# Minibinder substitutions against primosomal replication protein N

The target is primosomal replication protein N from Ectothiorhodospiraceae, possibly just one domain of it. The site is mostly a surface of β-strands with adjoining loops, and the binder is a helical protein of 81 residues. All complexes here are computer models, so the binding outcomes are predictions, not measurements.

Target sequence: MSDGQTSNRVIFTGVLVDRVSLRESPAGIPIARFALDHQSAQSEAGVPRSQMLRVGVRAAGKALCQGLDRLPAGTPLEVRGYLARSDQREDYKLILCAKRITRLDTTEESHQE

Starting binder: SVRETIRRLARLFKRSPLLAIYSFMYRLKNDDSPEVREVVEGLVKGPKKGIVRFAVDNVLKMAKDPDVKRFAKVMKELLNQ

Folding the sequences together gives this model.
Amino acid sequence: MSDGQTSNRVIFTGVLVDRVSLRESPAGIPIARFALDHQSAQSEAGVPRSQMLRVGVRAAGKALCQGLDRLPAGTPLEVRGYLARSDQREDYKLILCAKRITRLDTTEESHQE
Amino acid sequence: SVRETIRRLARLFKRSPLLAIYSFMYRLKNDDSPEVREVVEGLVKGPKKGIVRFAVDNVLKMAKDPDVKRFAKVMKELLNQ
């Protein structure tokens, strides 16, 4: 349960661009990195705007990373998590840090925590 | 399998048509089976072909994978018939 006084929560959907990159931290914790391609139609000041972007995602931990490297490119995913800087020296370069990853093309939606 | 992939994406299409179309194009870009052809025909001739055209146009603008772009180009030609 996040506190209700500050918020950094993102729900993001997209398709997996390439196979997930899976590595281990020096402490032996699995770290997954991948990208999602997202497209949506939005409205800005009454003007329709197409939004197209590629977002980098990082997931850490055995539960979150289980099975991710077996997903084919193009798999539709929902990621719930928070935004963080991907590089301390670039304020606008962001990465989505996953807390939950759900595959959207199954009737048995996976819950990987 | 191709049939299972199509079945899963058909279910997704009902709640998220745009996402399902993108996943379809990325997943099955090199598949020339009758099943994929049938899906393409249903999409380009169906009641949501406007959404299909939007998706195809966006893929042509932003996708970097040449196989995905080729698939989108074929679909665009069919939409323009």
């Amino acid at each position: 349960m996040s506190d209700g006084q500050t918020s950094n929560r993102v729900i993001f959907t997209g398709v997996l661009v390439d196979r997930v990159s899976l590595r281990e931290s020096p402490a032996g914790i699995p770290i997954a990195r991948f990208a999602l391609d997202h497209q949506s139609a939005q409205s800005e000041a009454g003007v329709p705007r197409s939004q197209m972007l590629r977002v980098g995602v990082r997931a850490a931990g055995k539960a979150l990373c289980q099975g991710l490297d077996r997903l084919p490119a193009g798999t539709p995913l929902e990621v719930r998590g928070y935004l963080a800087r991907s590089d301390q020296r670039e304020d606008y370069k962001l990465i989505l840090c996953a807390k939950r990853i759900t595959r959207l093309d199954t009737t048995e939606e996976s819950h990987q925590e | 399998s191709v049939r299972e992939t199509i079945r899963r994406l058909a279910r997704l299409f009902k709640r998220s048509p745009l996402l399902a179309i993108y996943s379809f194009m990325y997943r099955l870009k090199n598949d020339d089976s009758p099943e994929v052809r049938e899906v393409v025909e249903g999409l380009v001739k169906g009641p949501k072909k406007g959404i299909v055209r939007f998706a195809v146009d966006n893929v042509l603008k932003m996708a970097k994978d040449p196989d995905v772009k080729r698939f989108a180009k074929v679909m665009k030609e069919l939409l323009n018939q």

Binder helix 1 lies against target Pro76 and the stretch from Arg103 to Thr106. Helix 2 spans target Gly14, Val15, Asp37, Gln39 and Gly74, while helix 4 rests on target Gln39 and Met52. Each mutant is compared with the template, meaning the best design so far. Substitutions are always in the binder.

## R15A/N58D

R15A/N58D ranks worse than the starting template. Binder Arg15 hydrogen-bonds to the backbone of target Leu104, a contact alanine cannot keep. Asp58 still lies against target Met52 and adds Gln39. The lost hydrogen bond is a plausible cause, though the new negative charge could also contribute.

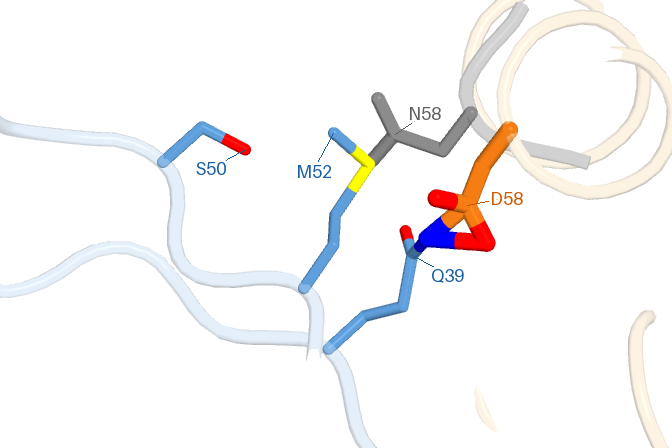
N58D beside target Gln39, Ser50 and Met52, with the old side chain gray, the new one orange and target residues blue. Here and below, any dashes link polar atoms that lie close in one sampled model; only those that persist from model to model count as bonds in the text.

## S23L/N58L

S23L/N58L ranks far worse, and no reliable binding arrangement emerges. In the template, binder Ser23 hydrogen-bonds to the backbone of target Gly74 and nestles against Pro76. Leucine is larger and has no hydroxyl, so it probably fits poorly, but its effect is mixed with that of replacing Asn58 over target Met52.

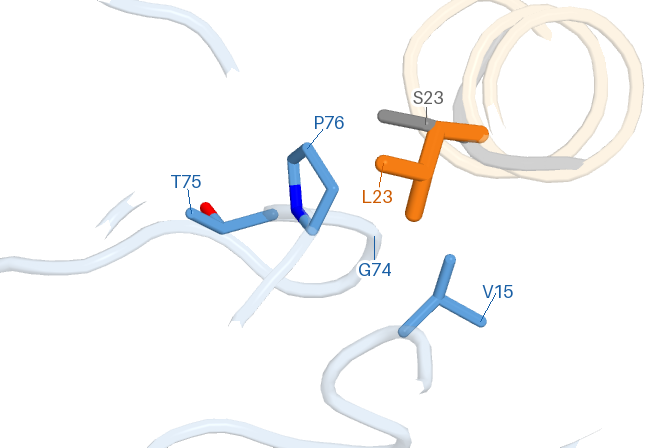
S23L, overlaid on the template's pose, near target Val15, Gly74, Thr75 and Pro76.

## L9F/F54I

L9F/F54I leaves the ranking about level. Binder Leu9 only grazes target Asp105, and Phe9 finds no lasting contact. On helix 4, isoleucine trades a faint touch on target Ser50 for one on Gln39. Both swaps keep hydrophobic residues at what are marginal contacts in this template.

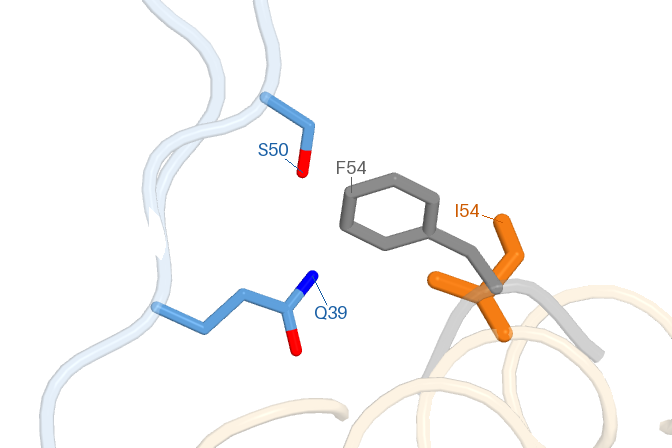
F54I near target Gln39 and Ser50.

## R11Q/K64R

With R11Q/K64R, predicted binding is essentially unchanged. Glutamine gives up only a glancing contact between binder Arg11 and target Thr107. Loop residue 64 stays positive and close to target Arg54, so any repulsion presumably remains.

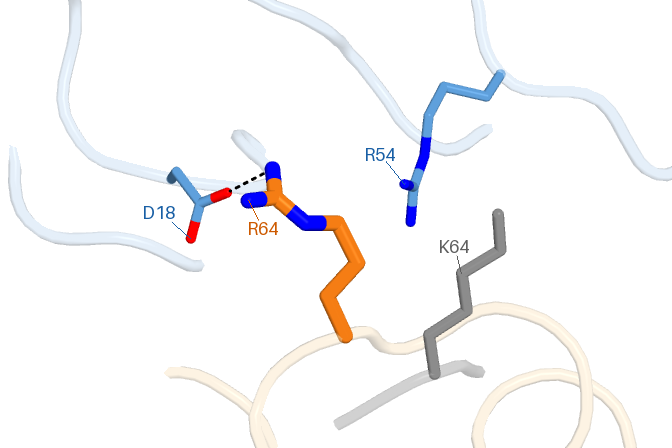
K64R near target Asp18 and Arg54.

## R27K/N58L

R27K/N58L is predicted to diminish binding. Like arginine, binder Lys27 forms a salt bridge with target Asp105 and lies against Gly74, now adding Thr75. Leu58 covers target Gln39 and Met52. The contacts offer no clear reason for the decline.

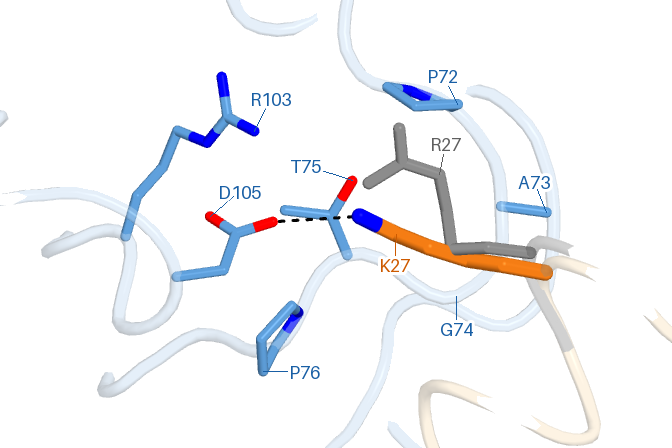
R27K among target Pro72 through Pro76, Arg103 and Asp105.

## L18T/V44T

L18T/V44T ranks better and becomes the template. Neither original residue touches the target steadily; afterward, binder Thr18 brushes target Gln39 and Thr44 stays clear. Elsewhere, binder Tyr22 settles against target Val15, Tyr26 against Asp37, and Phe54 against Gln39. The benefit may be indirect, through a shift in how the helices sit, and cannot be assigned to either threonine.

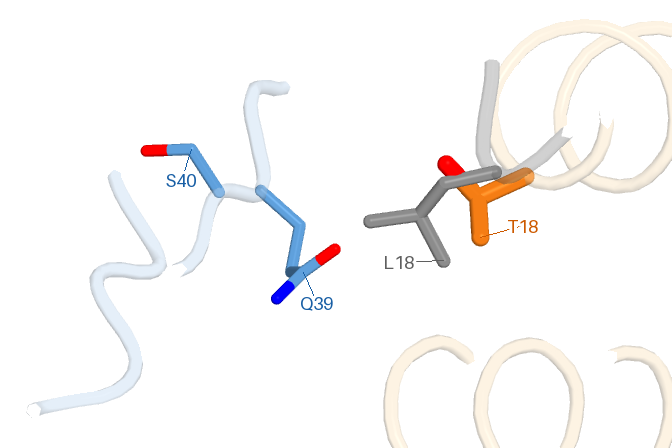
L18T near target Gln39 and Ser40.

## N58Y/K64W

N58Y/K64W ranks far worse than the new template. Binder Tyr58 leaves target Gln39 and hydrogen-bonds to Asp37, while Trp64 reaches target Val17 and Asp18. Meanwhile, binder Tyr26 and Met62 lose their packing on target Asp37, and Lys61 loses target Met52. The large rings seem to make contacts at their neighbors' expense.

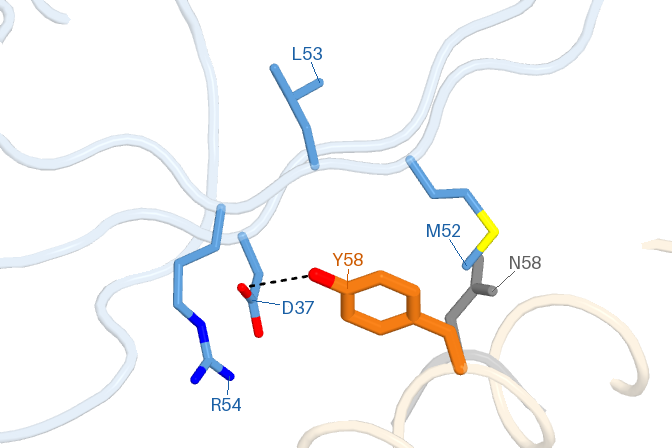
N58Y near target Asp37, Met52, Leu53 and Arg54, with the old binder overlaid on the new pose.

## L12E/R27Q

L12E/R27Q is predicted to diminish binding sharply, leaving the binder's placement uncertain. Glutamate puts a charge where binder Leu12 met the nonpolar side chains of target Pro76 and Leu104. Glutamine removes the charge that paired Arg27 with target Asp105. Either could be costly.

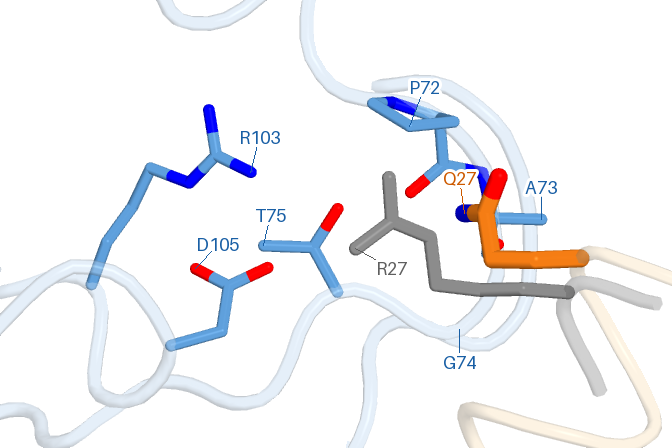
R27Q, overlaid on the template's pose, near target Pro72 through Thr75, Arg103 and Asp105.

## R11K/M62L

R11K/M62L ranks worse. Binder residue 11 has no stable target contact with either side chain. On helix 4, Met62 lies against target Asp37, whereas Leu62 meets Met52 instead. Branched leucine may lack the reach of flexible methionine.

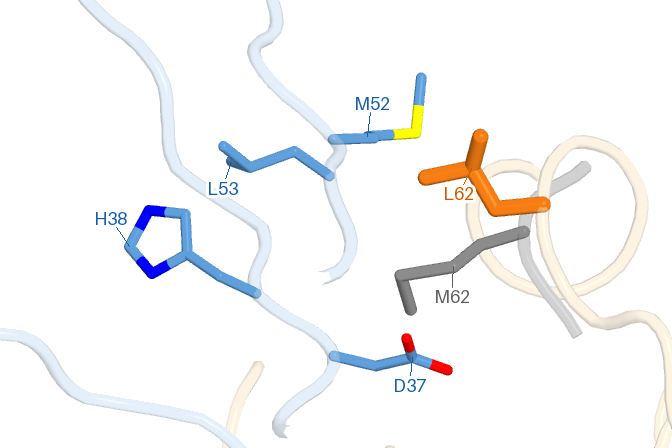
M62L near target Asp37, His38, Met52 and Leu53.

## R11K/M62S

R11K/M62S also ranks below the template. Binder Ser62 only skims target Asp37, Met52 and Arg54, while Tyr26 loses its packing on target Asp37 and Arg8 on target Asp105. This again suggests that position 62 needs length, although both mutants share R11K.

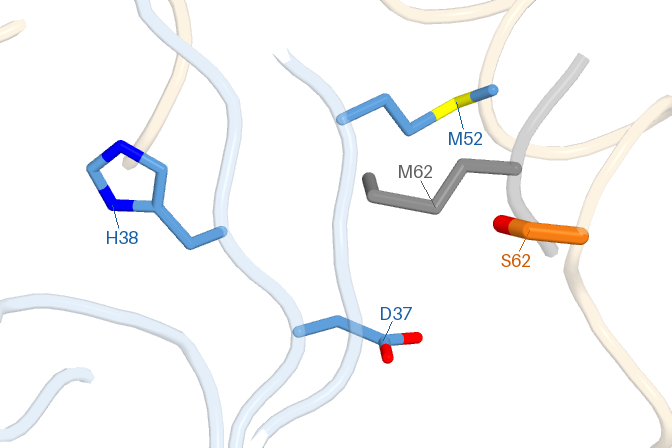
M62S near target Asp37, His38 and Met52.

## R15Y/S23E

R15Y/S23E ranks far worse and yields no dependable model of the complex. It replaces two hydrogen-bond donors: binder Arg15, which meets the backbone of target Leu104, and Ser23, which meets that of Gly74. Glutamate is bulkier than serine and, when charged, cannot donate to a backbone carbonyl.

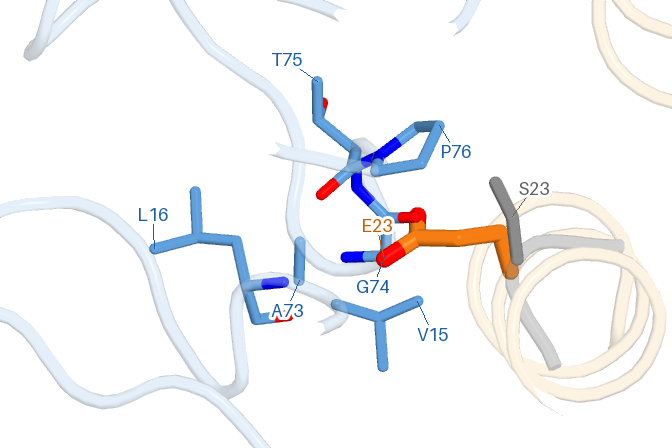
S23E, overlaid on the template's pose, near target Val15, Leu16 and Ala73 through Pro76.

## K48Y/N58Y

A large drop in predicted binding follows K48Y/N58Y. Binder loop residue 48 stays off the target. Tyr58 again abandons target Gln39 to hydrogen-bond with Asp37, and binder Tyr26 and Met62 again lose their packing there, despite a new backbone hydrogen bond from Met62 to target Arg54. The repeat points to Tyr58 as the likely cause.

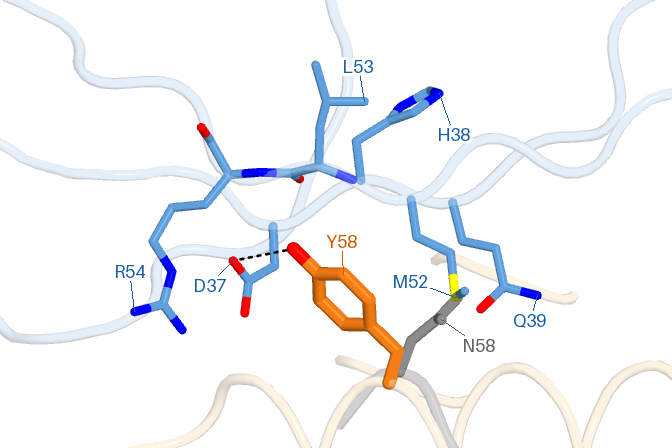
N58Y near target Asp37 through Gln39 and Met52 through Arg54, with the old binder overlaid on the new pose.

## S23Y/N58Y

S23Y/N58Y ranks far worse, with no trustworthy pose. Besides the suspect Tyr58, it places a ring where little Ser23 fitted against target Gly74 and Pro76. Every replacement of Ser23 so far is larger and accompanies an uncertain pose, which suggests a tight space, though none is tested alone.

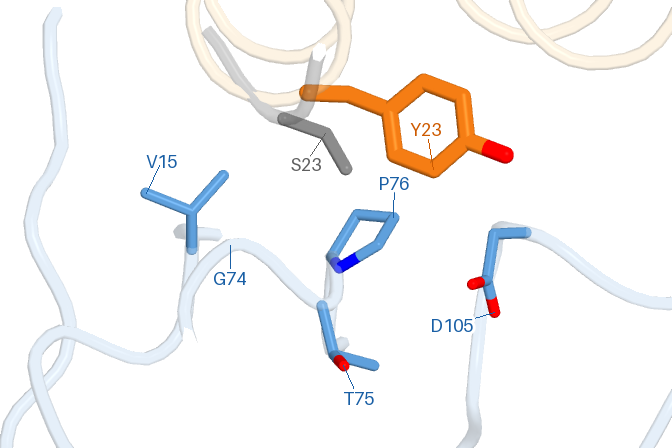
S23Y near target Val15, Gly74, Thr75, Pro76 and Asp105.

## R11K/R27K

R11K/R27K is predicted to diminish binding. Binder Lys11 remains off the target, and Lys27 keeps the salt bridge to target Asp105 while touching Gly74 and Thr75. However, binder Tyr22 loses its hydrogen bond to target Gln39. Both mutants carrying R27K rank worse, hinting that arginine supplies more than charge, but R11K has not been cleared either.

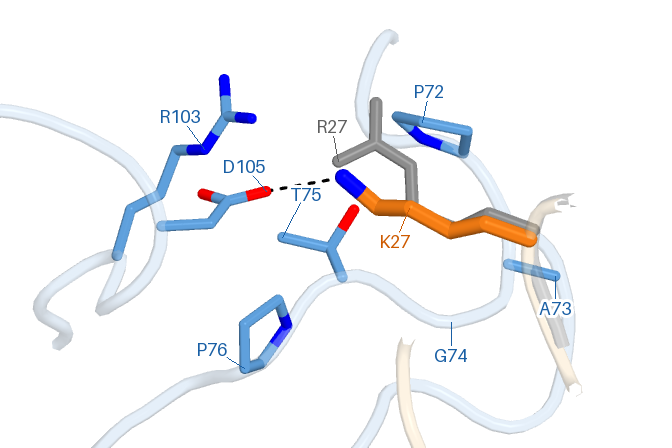
R27K beside target Pro72 through Pro76, Arg103 and Asp105.

## T5I/Y22Q

T5I/Y22Q is predicted to boost binding greatly and becomes the template, keeping L18T/V44T. Binder residue 5 has no steady target contact before or after. Gln22 preserves tyrosine's packing on target Val15 and Gln39 and its hydrogen bond to Gln39, and adds one to the backbone of Asp37. Binder Phe54 shifts from target Gln39 onto Ser40 and Ala41, and Thr18 now rests on Gln39.

An amide both donates and accepts hydrogen bonds, which suits an exposed strand backbone. That makes Gln22 the likelier contributor, although Ile5 could help within the binder's own fold.

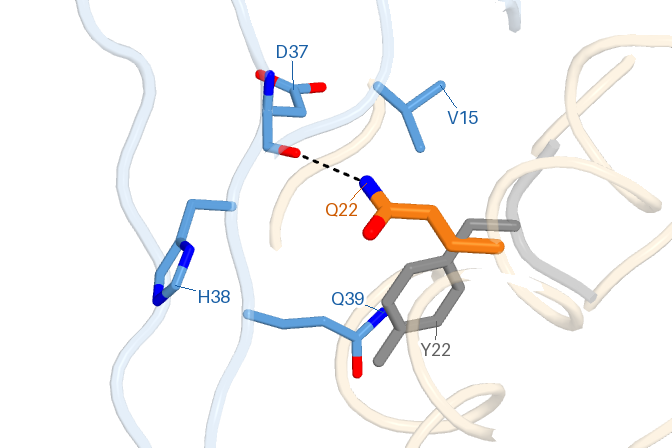
Y22Q near target Val15, Asp37, His38 and Gln39.

## T18L/D57N

T18L/D57N ranks about the same as the template and is not kept. Binder Leu18 touches target Gln39 and Ser40, while residue 57 stays uninvolved. Binder Gln22 loses its packing on target Gln39, and Ala55 its backbone hydrogen bond there. Gains and losses may cancel, and threonine at 18 does not appear essential.

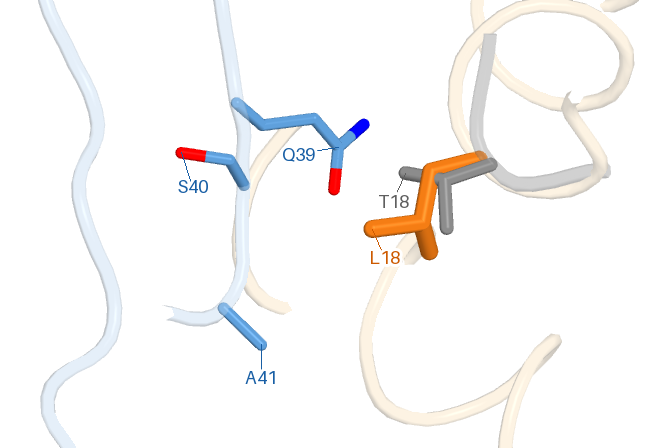
T18L near target Gln39, Ser40 and Ala41.

## R8M/M62E

R8M/M62E ranks far worse. Binder Met8 still touches target Asp105 and removes a positive charge near Arg103. Met62 had spanned target Asp37, His38, Gln39 and Met52, but Glu62 retains only Met52. Lost packing and repulsion from target Asp37 are plausible causes, though R8M may contribute.

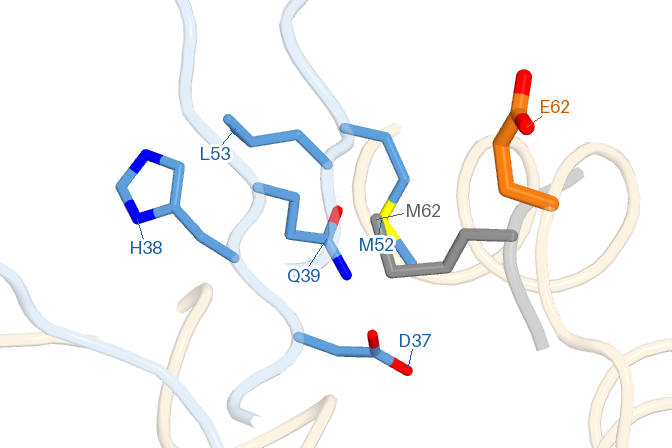
M62E near target Asp37, His38, Gln39, Met52 and Leu53.

## What the predictions favor

The best design carries T5I/L18T/Y22Q/V44T. It ranks far better than the start, and its interface is modeled with confidence.

Final binder: SVREIIRRLARLFKRSPTLAIQSFMYRLKNDDSPEVREVVEGLTKGPKKGIVRFAVDNVLKMAKDPDVKRFAKVMKELLNQ

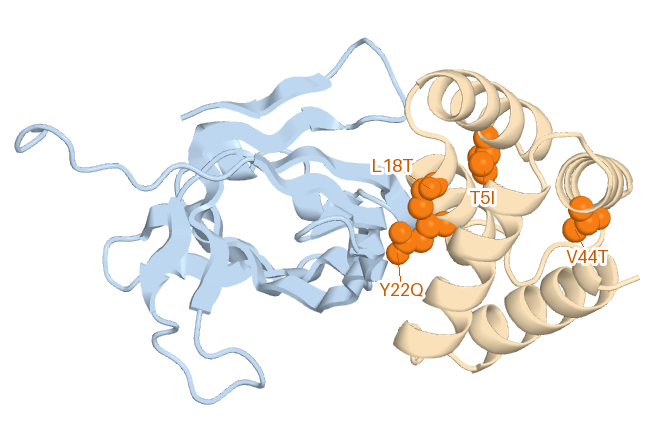
The final complex, with the target pale blue, the binder pale orange and side chains that differ from the start as orange spheres.

Because substitutions come in pairs, preferences at individual positions are inferences. On helix 1, the predictions favor hydrophobic Leu12 against target Pro76 and Leu104, and a long donor, Arg15, reaching the Leu104 backbone.

On helix 2, they favor the amide of Gln22 between target Asp37 and Gln39, small Ser23 against target Gly74, and arginine over lysine or glutamine at 27. In the final model, Arg27 lies against target Pro72 and Gly74, so its value may go beyond the earlier salt bridge. Binder Leu19, on target Gly14 and Pro76, and Tyr26, hydrogen-bonded to target Asp37, are central but never varied.

On helix 4, they favor compact, neutral Asn58, which ends up hydrogen-bonded to target Gln39 and Ser50, and long, nonpolar Met62 across target Asp37 through Gln39 and Met52.

The changes to avoid are bulk at binder position 23, tyrosine at 58, negative charge at 12 or 62, and a shorter side chain at 62. New contacts that displace existing ones can still leave a design ranking far worse.